Reshaping a minibinder against a mannose-6-phosphate isomerase domain

The target is mannose-6-phosphate isomerase type II C-terminal domain-containing protein.

Target sequence: MSLERSDRPWGNYEVLLETSTHKIKTITVKPGARLSLQRHQKRAEHWFIVSGTALVTIAENKFEKTANSSVDIEIGQLHRIENIGRTDLIFIEVQTGTYFGEDDIERVEDDFGRA

Starting binder sequence: QKKIYLAEFLANLDPEYLKVLKENENAAKFFKSFPEDLAKAKTPEEQDKSFLKNVMGVFKLLKEGKISAENAILLIKLMAELLKAFQ

Modelled complex:
Amino acid sequence: MSLERSDRPWGNYEVLLETSTHKIKTITVKPGARLSLQRHQKRAEHWFIVSGTALVTIAENKFEKTANSSVDIEIGQLHRIENIGRTDLIFIEVQTGTYFGEDDIERVEDDFGRA
Amino acid sequence: QKKIYLAEFLANLDPEYLKVLKENENAAKFFKSFPEDLAKAKTPEEQDKSFLKNVMGVFKLLKEGKISAENAILLIKLMAELLKAFQ
């Protein structure tokens, strides 16, 4: 049973596990939607694309990613994921670090007014 | 550090999680070693690291086409429940 599920304007996420050093989510992004452009100071992230087509921003670079590809995000790197496909984008996010609170998130751009 | 009673854990397991083990031999083979990995870990921190390593193993099964997306998520959830039972 999941620890937490949260609906967002861009889709939803479900927390599968949180320990002192890791937090794991499944994240679903609606077609055409994107998460905020953000960075955080206390965690790194690994993204595994389960299905769909993503446009991934890391710092100044953009990459298209599809199923079975991965992205690593270092502490402090600006990053964003956008669903550029016509079906749901589903990925697994593995956070590694010492603190996973939402107050570590700095949103630089947000389509939904959270920046 | 609490020792797990694997048979008791499996007996109380949500049937949905058992579905992944029955439907996918690769998931079943993969899952077989995880309780052994957890039992060898001496601290909660080592258990957490073992869990992460095994999650990356599930990603490998996905990349190799050996498990569906739905079953990979169920397998990770099953592994998370087992980790909680060890701690």

Every structure and outcome here comes from computer prediction, and none has been measured.

Q: Does Y17R+A80L make this a weaker binder?

A: Yes, it is predicted to be much weaker. In the starting binder, our first working design, Tyr17 in helix 2 hydrogen-bonds to the backbone of the target's Met1, and Ala80 in helix 5 rests against the target's Leu17. The mutant has no reliable docked position. Leucine may crowd a space suited to alanine, but either change could be responsible.

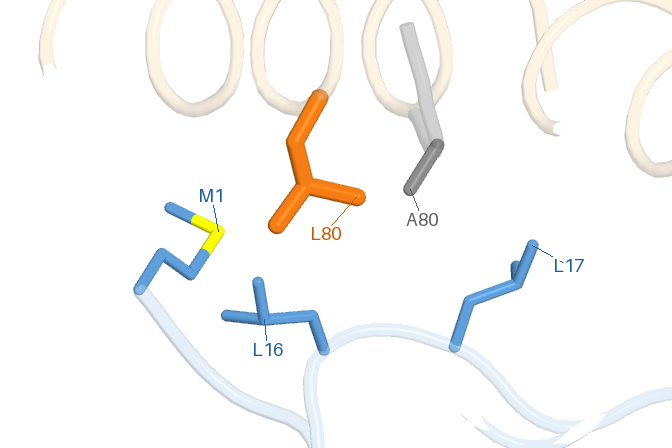
A80L near target Met1, Leu16 and Leu17, with the old side chain gray, the new one orange and target residues blue. Here and below, any dashes link polar atoms that lie close in one sampled model; only those that persist from model to model count as bonds in the text.

Q: How does K77P rate as a change to binding?

A: Harmful, by prediction. The binder's Lys77, in helix 5, forms a salt bridge with the target's Glu14 and leans on its Leu16. Proline removes the charge and tends to disrupt helices, and either effect could explain why the mutant's placement becomes uncertain.

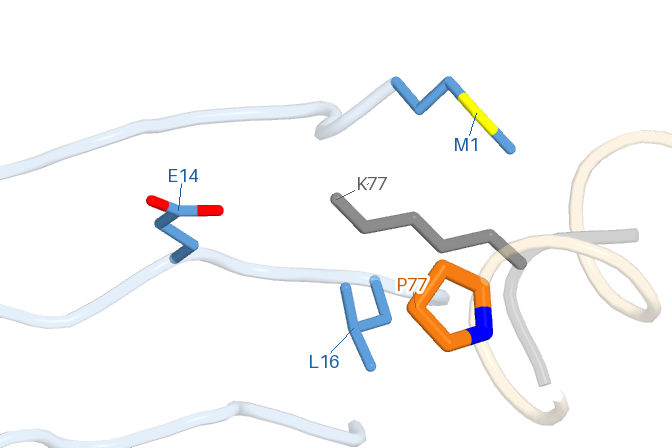
K77P near target Met1, Glu14 and Leu16.

Q: Might the A69M mutant bind more poorly?

A: Yes, far poorer binding is expected. Ala69, in the binder's helix 5, only grazes the target's Val50. With methionine there, no convincing complex emerges, suggesting little room for a long side chain.

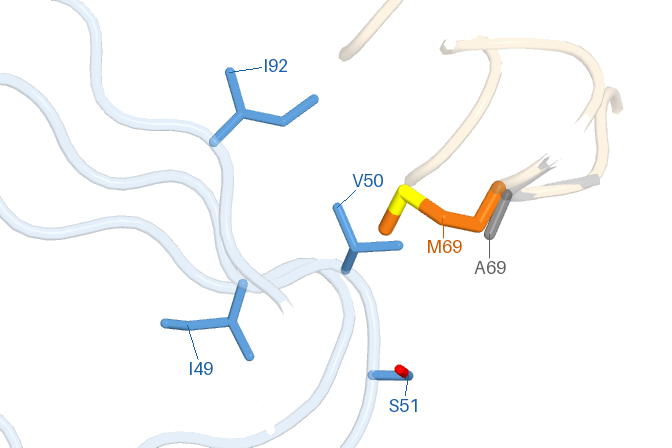
A69M laid onto the earlier design's pose, near target Ile49, Val50, Ser51 and Ile92.

Q: Can F59V+K63P out-bind the working design?

A: No, it is predicted to fall short. In the binder's helix 4, Phe59 covers the target's His46, Phe48, Ile92 and Val94, while Lys63 lies against its Phe48 and Asn68. The mutant does not dock reliably. Valine may cover too little of this largely hydrophobic patch, and proline may distort the helix.

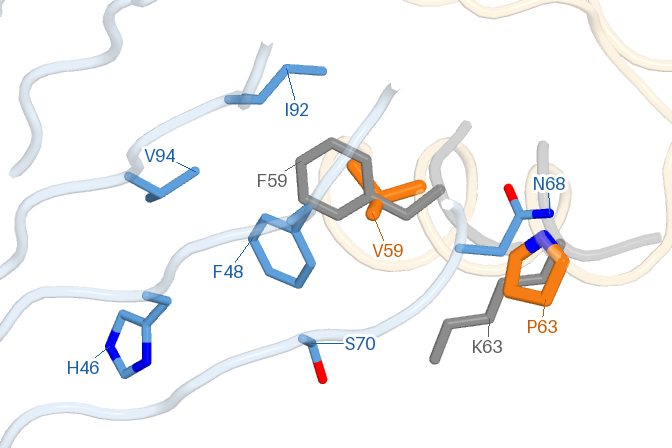
F59V+K63P near target His46, Phe48, Asn68, Ile92 and Val94.

Q: Does F59L improve binding?

A: No, predicted binding is worse, and the binder's position is again uncertain. Leucine keeps position 59 hydrophobic, so the same target patch probably needs the reach and flat face of the phenylalanine ring.

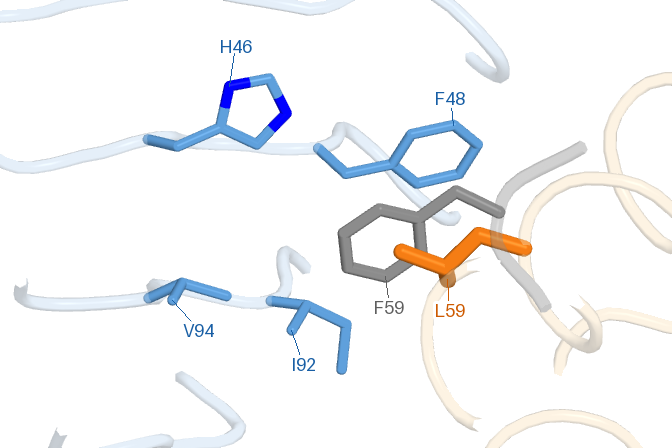
F59L near target His46, Phe48, Ile92 and Val94.

Q: Is it correct that F51M+K77E outperforms the working design?

A: Incorrect; it is predicted to underperform badly. The binder's Phe51, in helix 4, sits against the target's Leu17 and Ile24, and the mutant has no dependable binding arrangement. Glu77 would replace a salt bridge to the target's Glu14 with like charges, a plausible cause, although the methionine may contribute.

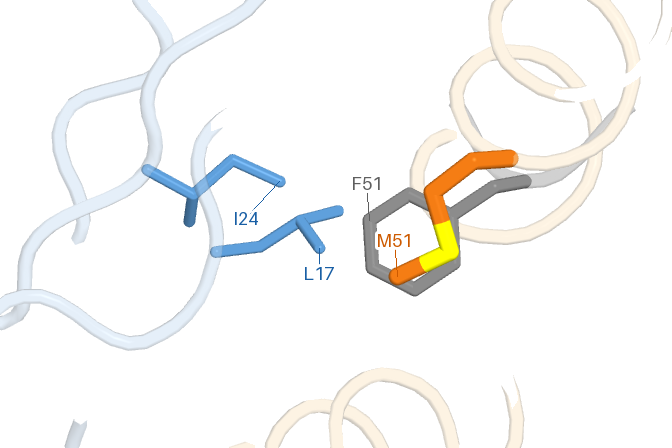
F51M near target Leu17 and Ile24.

Q: Would M56F make this a weaker binder?

A: Not weaker; it is predicted to be much stronger. In the binder's helix 4, Phe56 meets the target's His46, as methionine did. A rigid aromatic ring may fit against histidine better than a flexible chain does. The contacts alone do not explain the gain, since binder Asp48 loses its hydrogen bond to target Thr19, binder Lys63 leaves target Asn68, and binder Ile73 leaves target Thr26. M56F joins the working design.

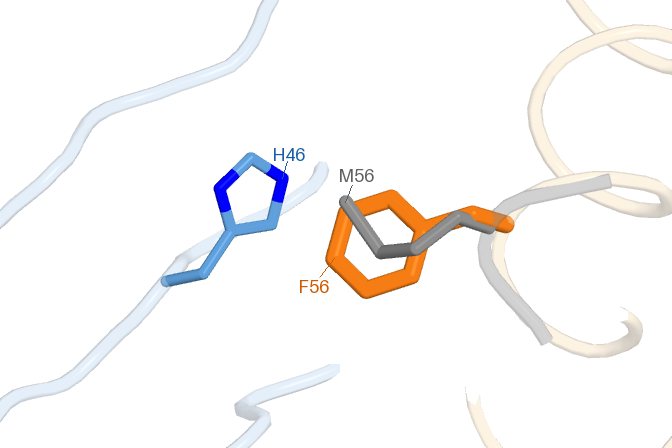
M56F beside target His46.

Q: How does F56M+A69D rate?

A: Very harmful, by prediction, with no trustworthy docked position. Restoring methionine gives up the binder's ring against target His46, while Asp69 puts a charge near the target's hydrophobic Val50. The starting binder docks with Met56, so the aspartate probably adds damage of its own.

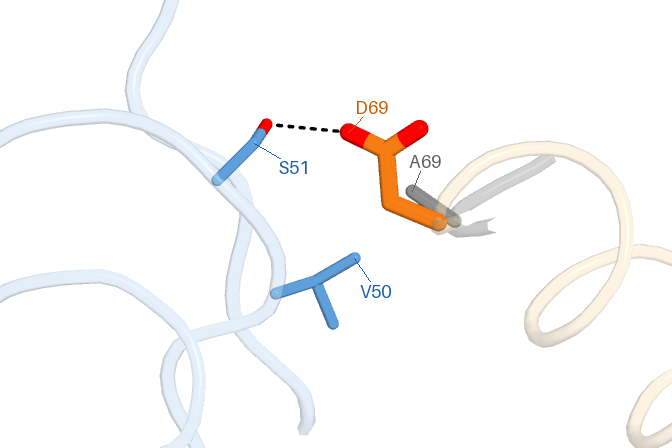
A69D near target Val50 and Ser51.

Q: Might L52Y+K84F bind more poorly?

A: Yes, poorer binding is expected. In the binder's helix 4, Leu52 touches the target's His22. Tyrosine keeps that contact, hydrogen-bonds to the His22 backbone and reaches target Leu17, Ile24 and Val94, while binder Val55 also gains Ile24. In helix 5, Phe84 meets the target's Met1 where lysine lay against its Leu17. The richer contacts do not explain the decline, and neither change can be singled out.

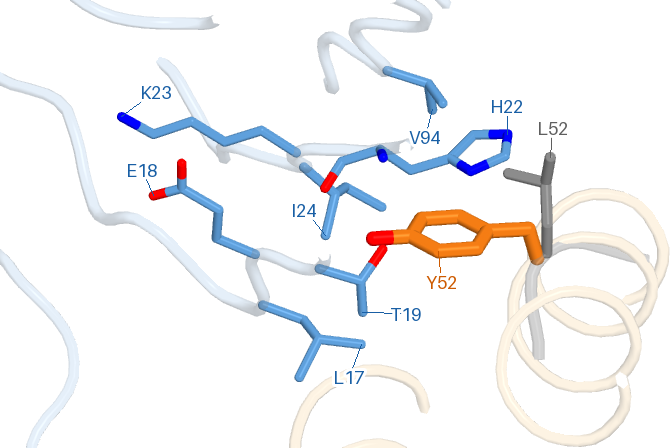
L52Y near target Leu17, His22, Ile24 and Val94.

Q: With Phe56 in place, can F59L out-bind the working design?

A: No, it is predicted to fall far short. The binder's Phe59 spans target Phe48, Ile92 and Val94, whereas leucine reaches only Phe48. Despite new contacts elsewhere, binder Phe56 loses target His46, and binder Lys77 and Ala80 slip off target Leu16 and Leu17. The ring at 59 seems to help seat both helices.

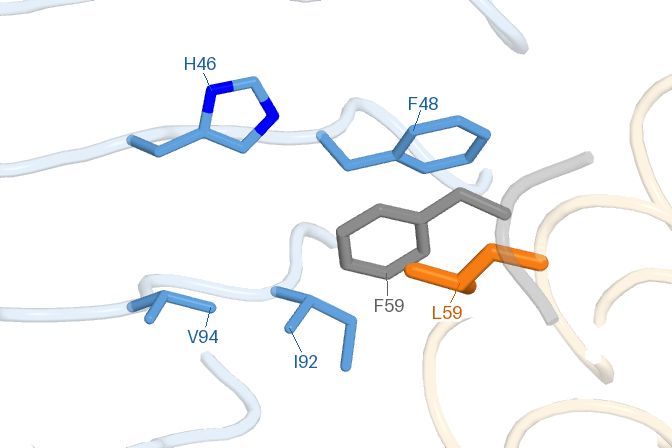
F59L in the Phe56 binder, near target His46, Phe48, Ile92 and Val94.

Q: Does F59L+L83F improve binding?

A: No, predicted binding is far worse. The binder's Leu59 again reaches only target Phe48, and Phe83 in helix 5 touches target Leu17, as leucine did. The binder shifts, pulling its Leu62 and Lys63 off Phe48 and its Ala80 off Leu17. A ring added at 83 apparently cannot replace the one removed at 59.

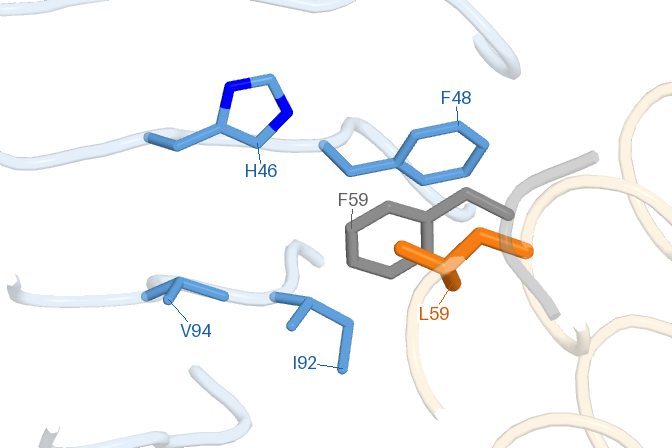
F59L near target His46, Phe48, Ile92 and Val94.

Q: Is it correct that K84S outperforms the working design?

A: Incorrect; it is predicted to underperform. The binder's Lys84 lies against the target's Leu17, presumably through the hydrocarbon part of its long side chain. Serine makes no lasting contact with the target, and is also less favorable in a helix.

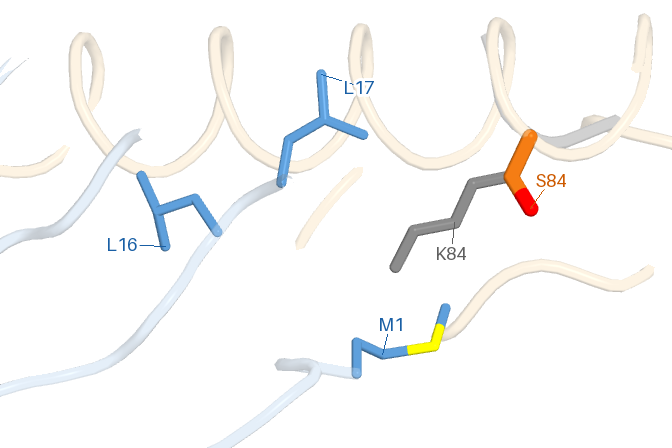
K84S near target Met1, Leu16 and Leu17.

Q: Does K63L make this a weaker binder?

A: Yes, much weaker in the prediction. Leucine keeps the binder's contact with target Phe48 and adds target Asn68, and new contacts appear elsewhere. However, binder Phe56 loses target His46, and binder Lys77 and Ala80 lose their packing against target Leu16 and Leu17. F59L causes the same losses, hinting that a local change in helix 4 can unseat distant parts of the interface.

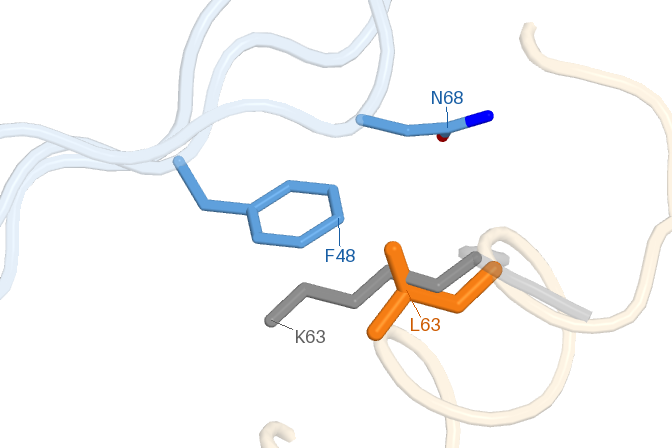
K63L near target Phe48 and Asn68.

Q: How does F56Q+F59V rate?

A: Very harmful, by prediction. The binder gives up its ring against target His46 and its ring over target Phe48, Ile92 and Val94, and no longer docks convincingly. Polar glutamine and short valine probably cover this surface poorly, though their effects cannot be separated.

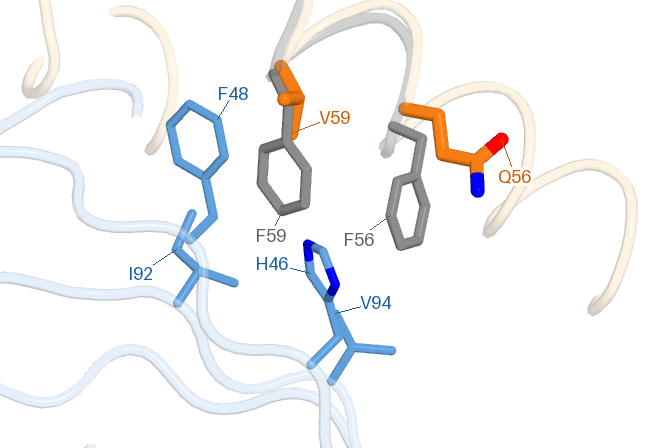
F56Q+F59V laid onto the earlier design's pose, near target His46, Phe48, Ile92 and Val94.

Q: Might F59S+K84D bind more poorly?

A: Yes, far poorer binding is expected, and the mutant's placement is uncertain. Serine at binder position 59 would leave the target's hydrophobic patch uncovered, and aspartate at 84 would put a short, charged side chain near its Leu17. Both positions also fare worse when changed alone.

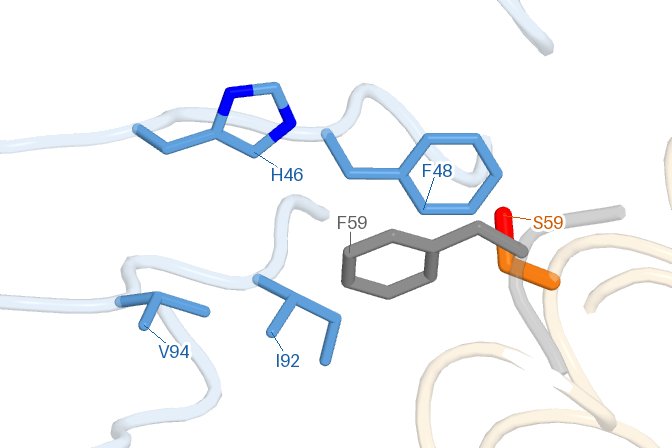
F59S near target His46, Phe48, Ile92 and Val94.

Q: Can D48Q+F51Q out-bind the working design?

A: Yes, it is predicted to. In the binder's helix 4, Asp48 touches target Thr19, and Phe51 covers target Leu17 and Ile24. In the mutant, Gln48 hydrogen-bonds to the target's Thr21 backbone and nestles against its Thr21 and His22, while Gln51 both touches and hydrogen-bonds to His22.

The binder shifts, and its Val55, Lys63 and Ile73 gain target Ile24, Asn68 and Leu16, respectively, while its Leu83 and Lys84 leave target Leu17. Long, neutral hydrogen-bonding side chains seem to suit this polar stretch, though the credit belongs to the pair. Both changes join the working design.

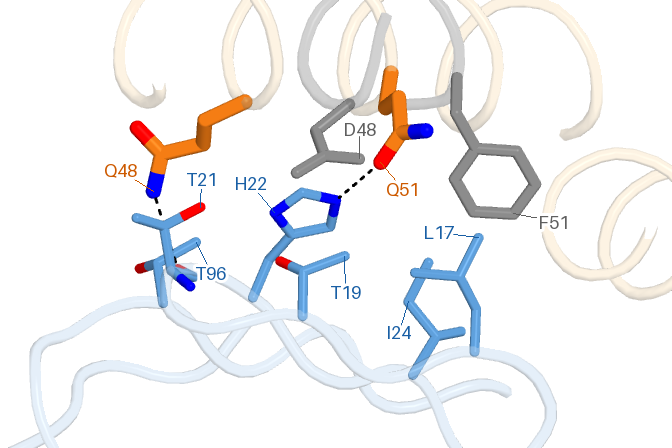
D48Q+F51Q near target Leu17, Thr19, Thr21, His22 and Ile24.

Q: Does L62T+K63N improve binding?

A: No, predicted binding is far worse. In the binder's helix 4, Thr62 and Asn63 keep their predecessors' contacts with target Phe48 and Asn68, respectively. In helix 5, binder Ile73 trades target Leu16 for Thr26, Ile76 loses target Ile24, and Ala69 gains target Val50. Both new residues are poorer helix formers, which might contribute to this rearrangement.

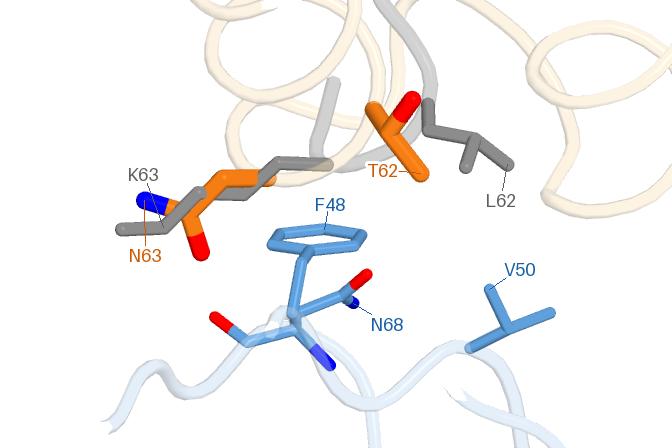
L62T+K63N near target Phe48, Val50 and Asn68.

Q: Is it correct that Y17Q outperforms the working design?

A: Incorrect; it is predicted to underperform badly. The binder's Tyr17 now only brushes the target's Met1, and glutamine makes no lasting target contact. So small a loss does not explain so large a drop. The ring may help support the binder's own fold.

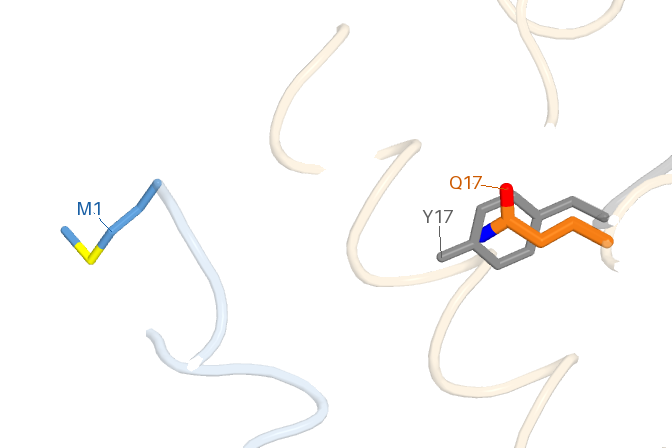
Y17Q near target Met1.

Q: Would P44E+L78A make this a weaker binder?

A: Yes, it is predicted to be much weaker. The binder's Pro44, in helix 4, grazes target Thr21, while Glu44 makes no lasting target contact. Neither leucine nor alanine does at position 78 in helix 5. Binder Gln48 trades its backbone bond and packing at target Thr21 for other contacts along Thr19, Ser20 and Thr21, and binder Gln51 no longer packs against target His22. The effect is probably indirect, perhaps through the binder's shape.

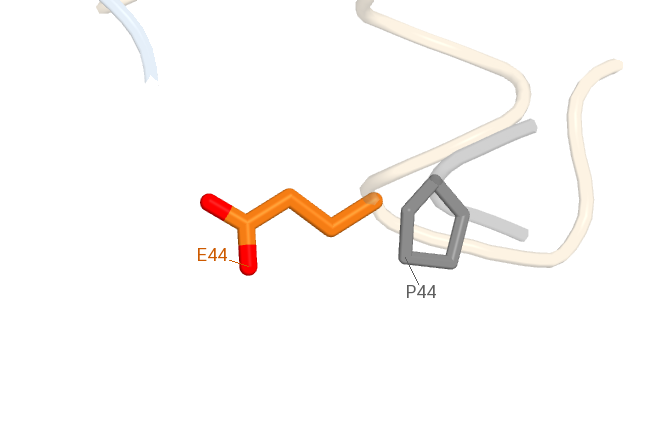
P44E with the old binder laid onto the new pose, and no target residue close enough to draw.

The best design overall is D48Q+F51Q+M56F. It is predicted to bind far better than the starting binder, with a confidently modelled interface.

Final binder sequence: QKKIYLAEFLANLDPEYLKVLKENENAAKFFKSFPEDLAKAKTPEEQQKSQLKNVFGVFKLLKEGKISAENAILLIKLMAELLKAFQ

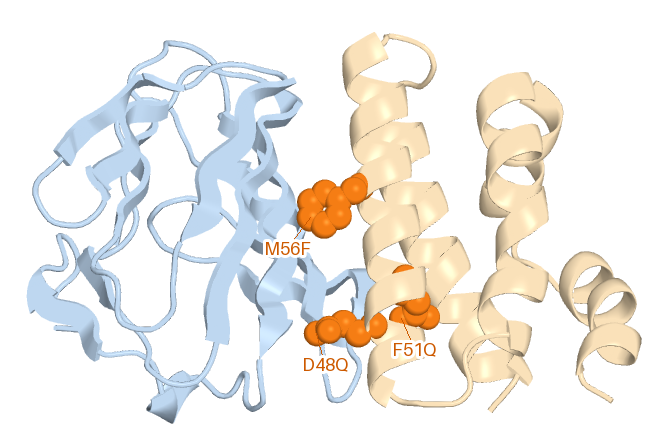
The final complex, with the target pale blue, the binder pale orange and the side chains of D48Q+F51Q+M56F as orange spheres.

The predictions favor a binder that lays helices 4 and 5 across the target's strands. In helix 4, they favor phenylalanine at 59 over target Phe48, Ile92 and Val94, and another at 56 against target His46. Glutamines at 48 and 51 work as a pair at target Thr21 and His22. Binder Leu52, Val55, Leu62 and Lys63 complete this face, meeting target His22, Ile24, Phe48 and Asn68, respectively.

In helix 5, the predictions favor a positive Lys77 opposite target Glu14, with hydrophobic Ile73, Ile76, Met79 and Ala80 covering target Leu16, Leu17 and Ile24. They also favor keeping the binder's Ala69 small and retaining its Tyr17, although both lie at the margin of the interface.

They disfavor shrinking the binder's Phe59, replacing its Lys63 with leucine, or putting proline within the contact helices. Extra contacts are no guarantee of better predicted binding, especially when they displace existing ones.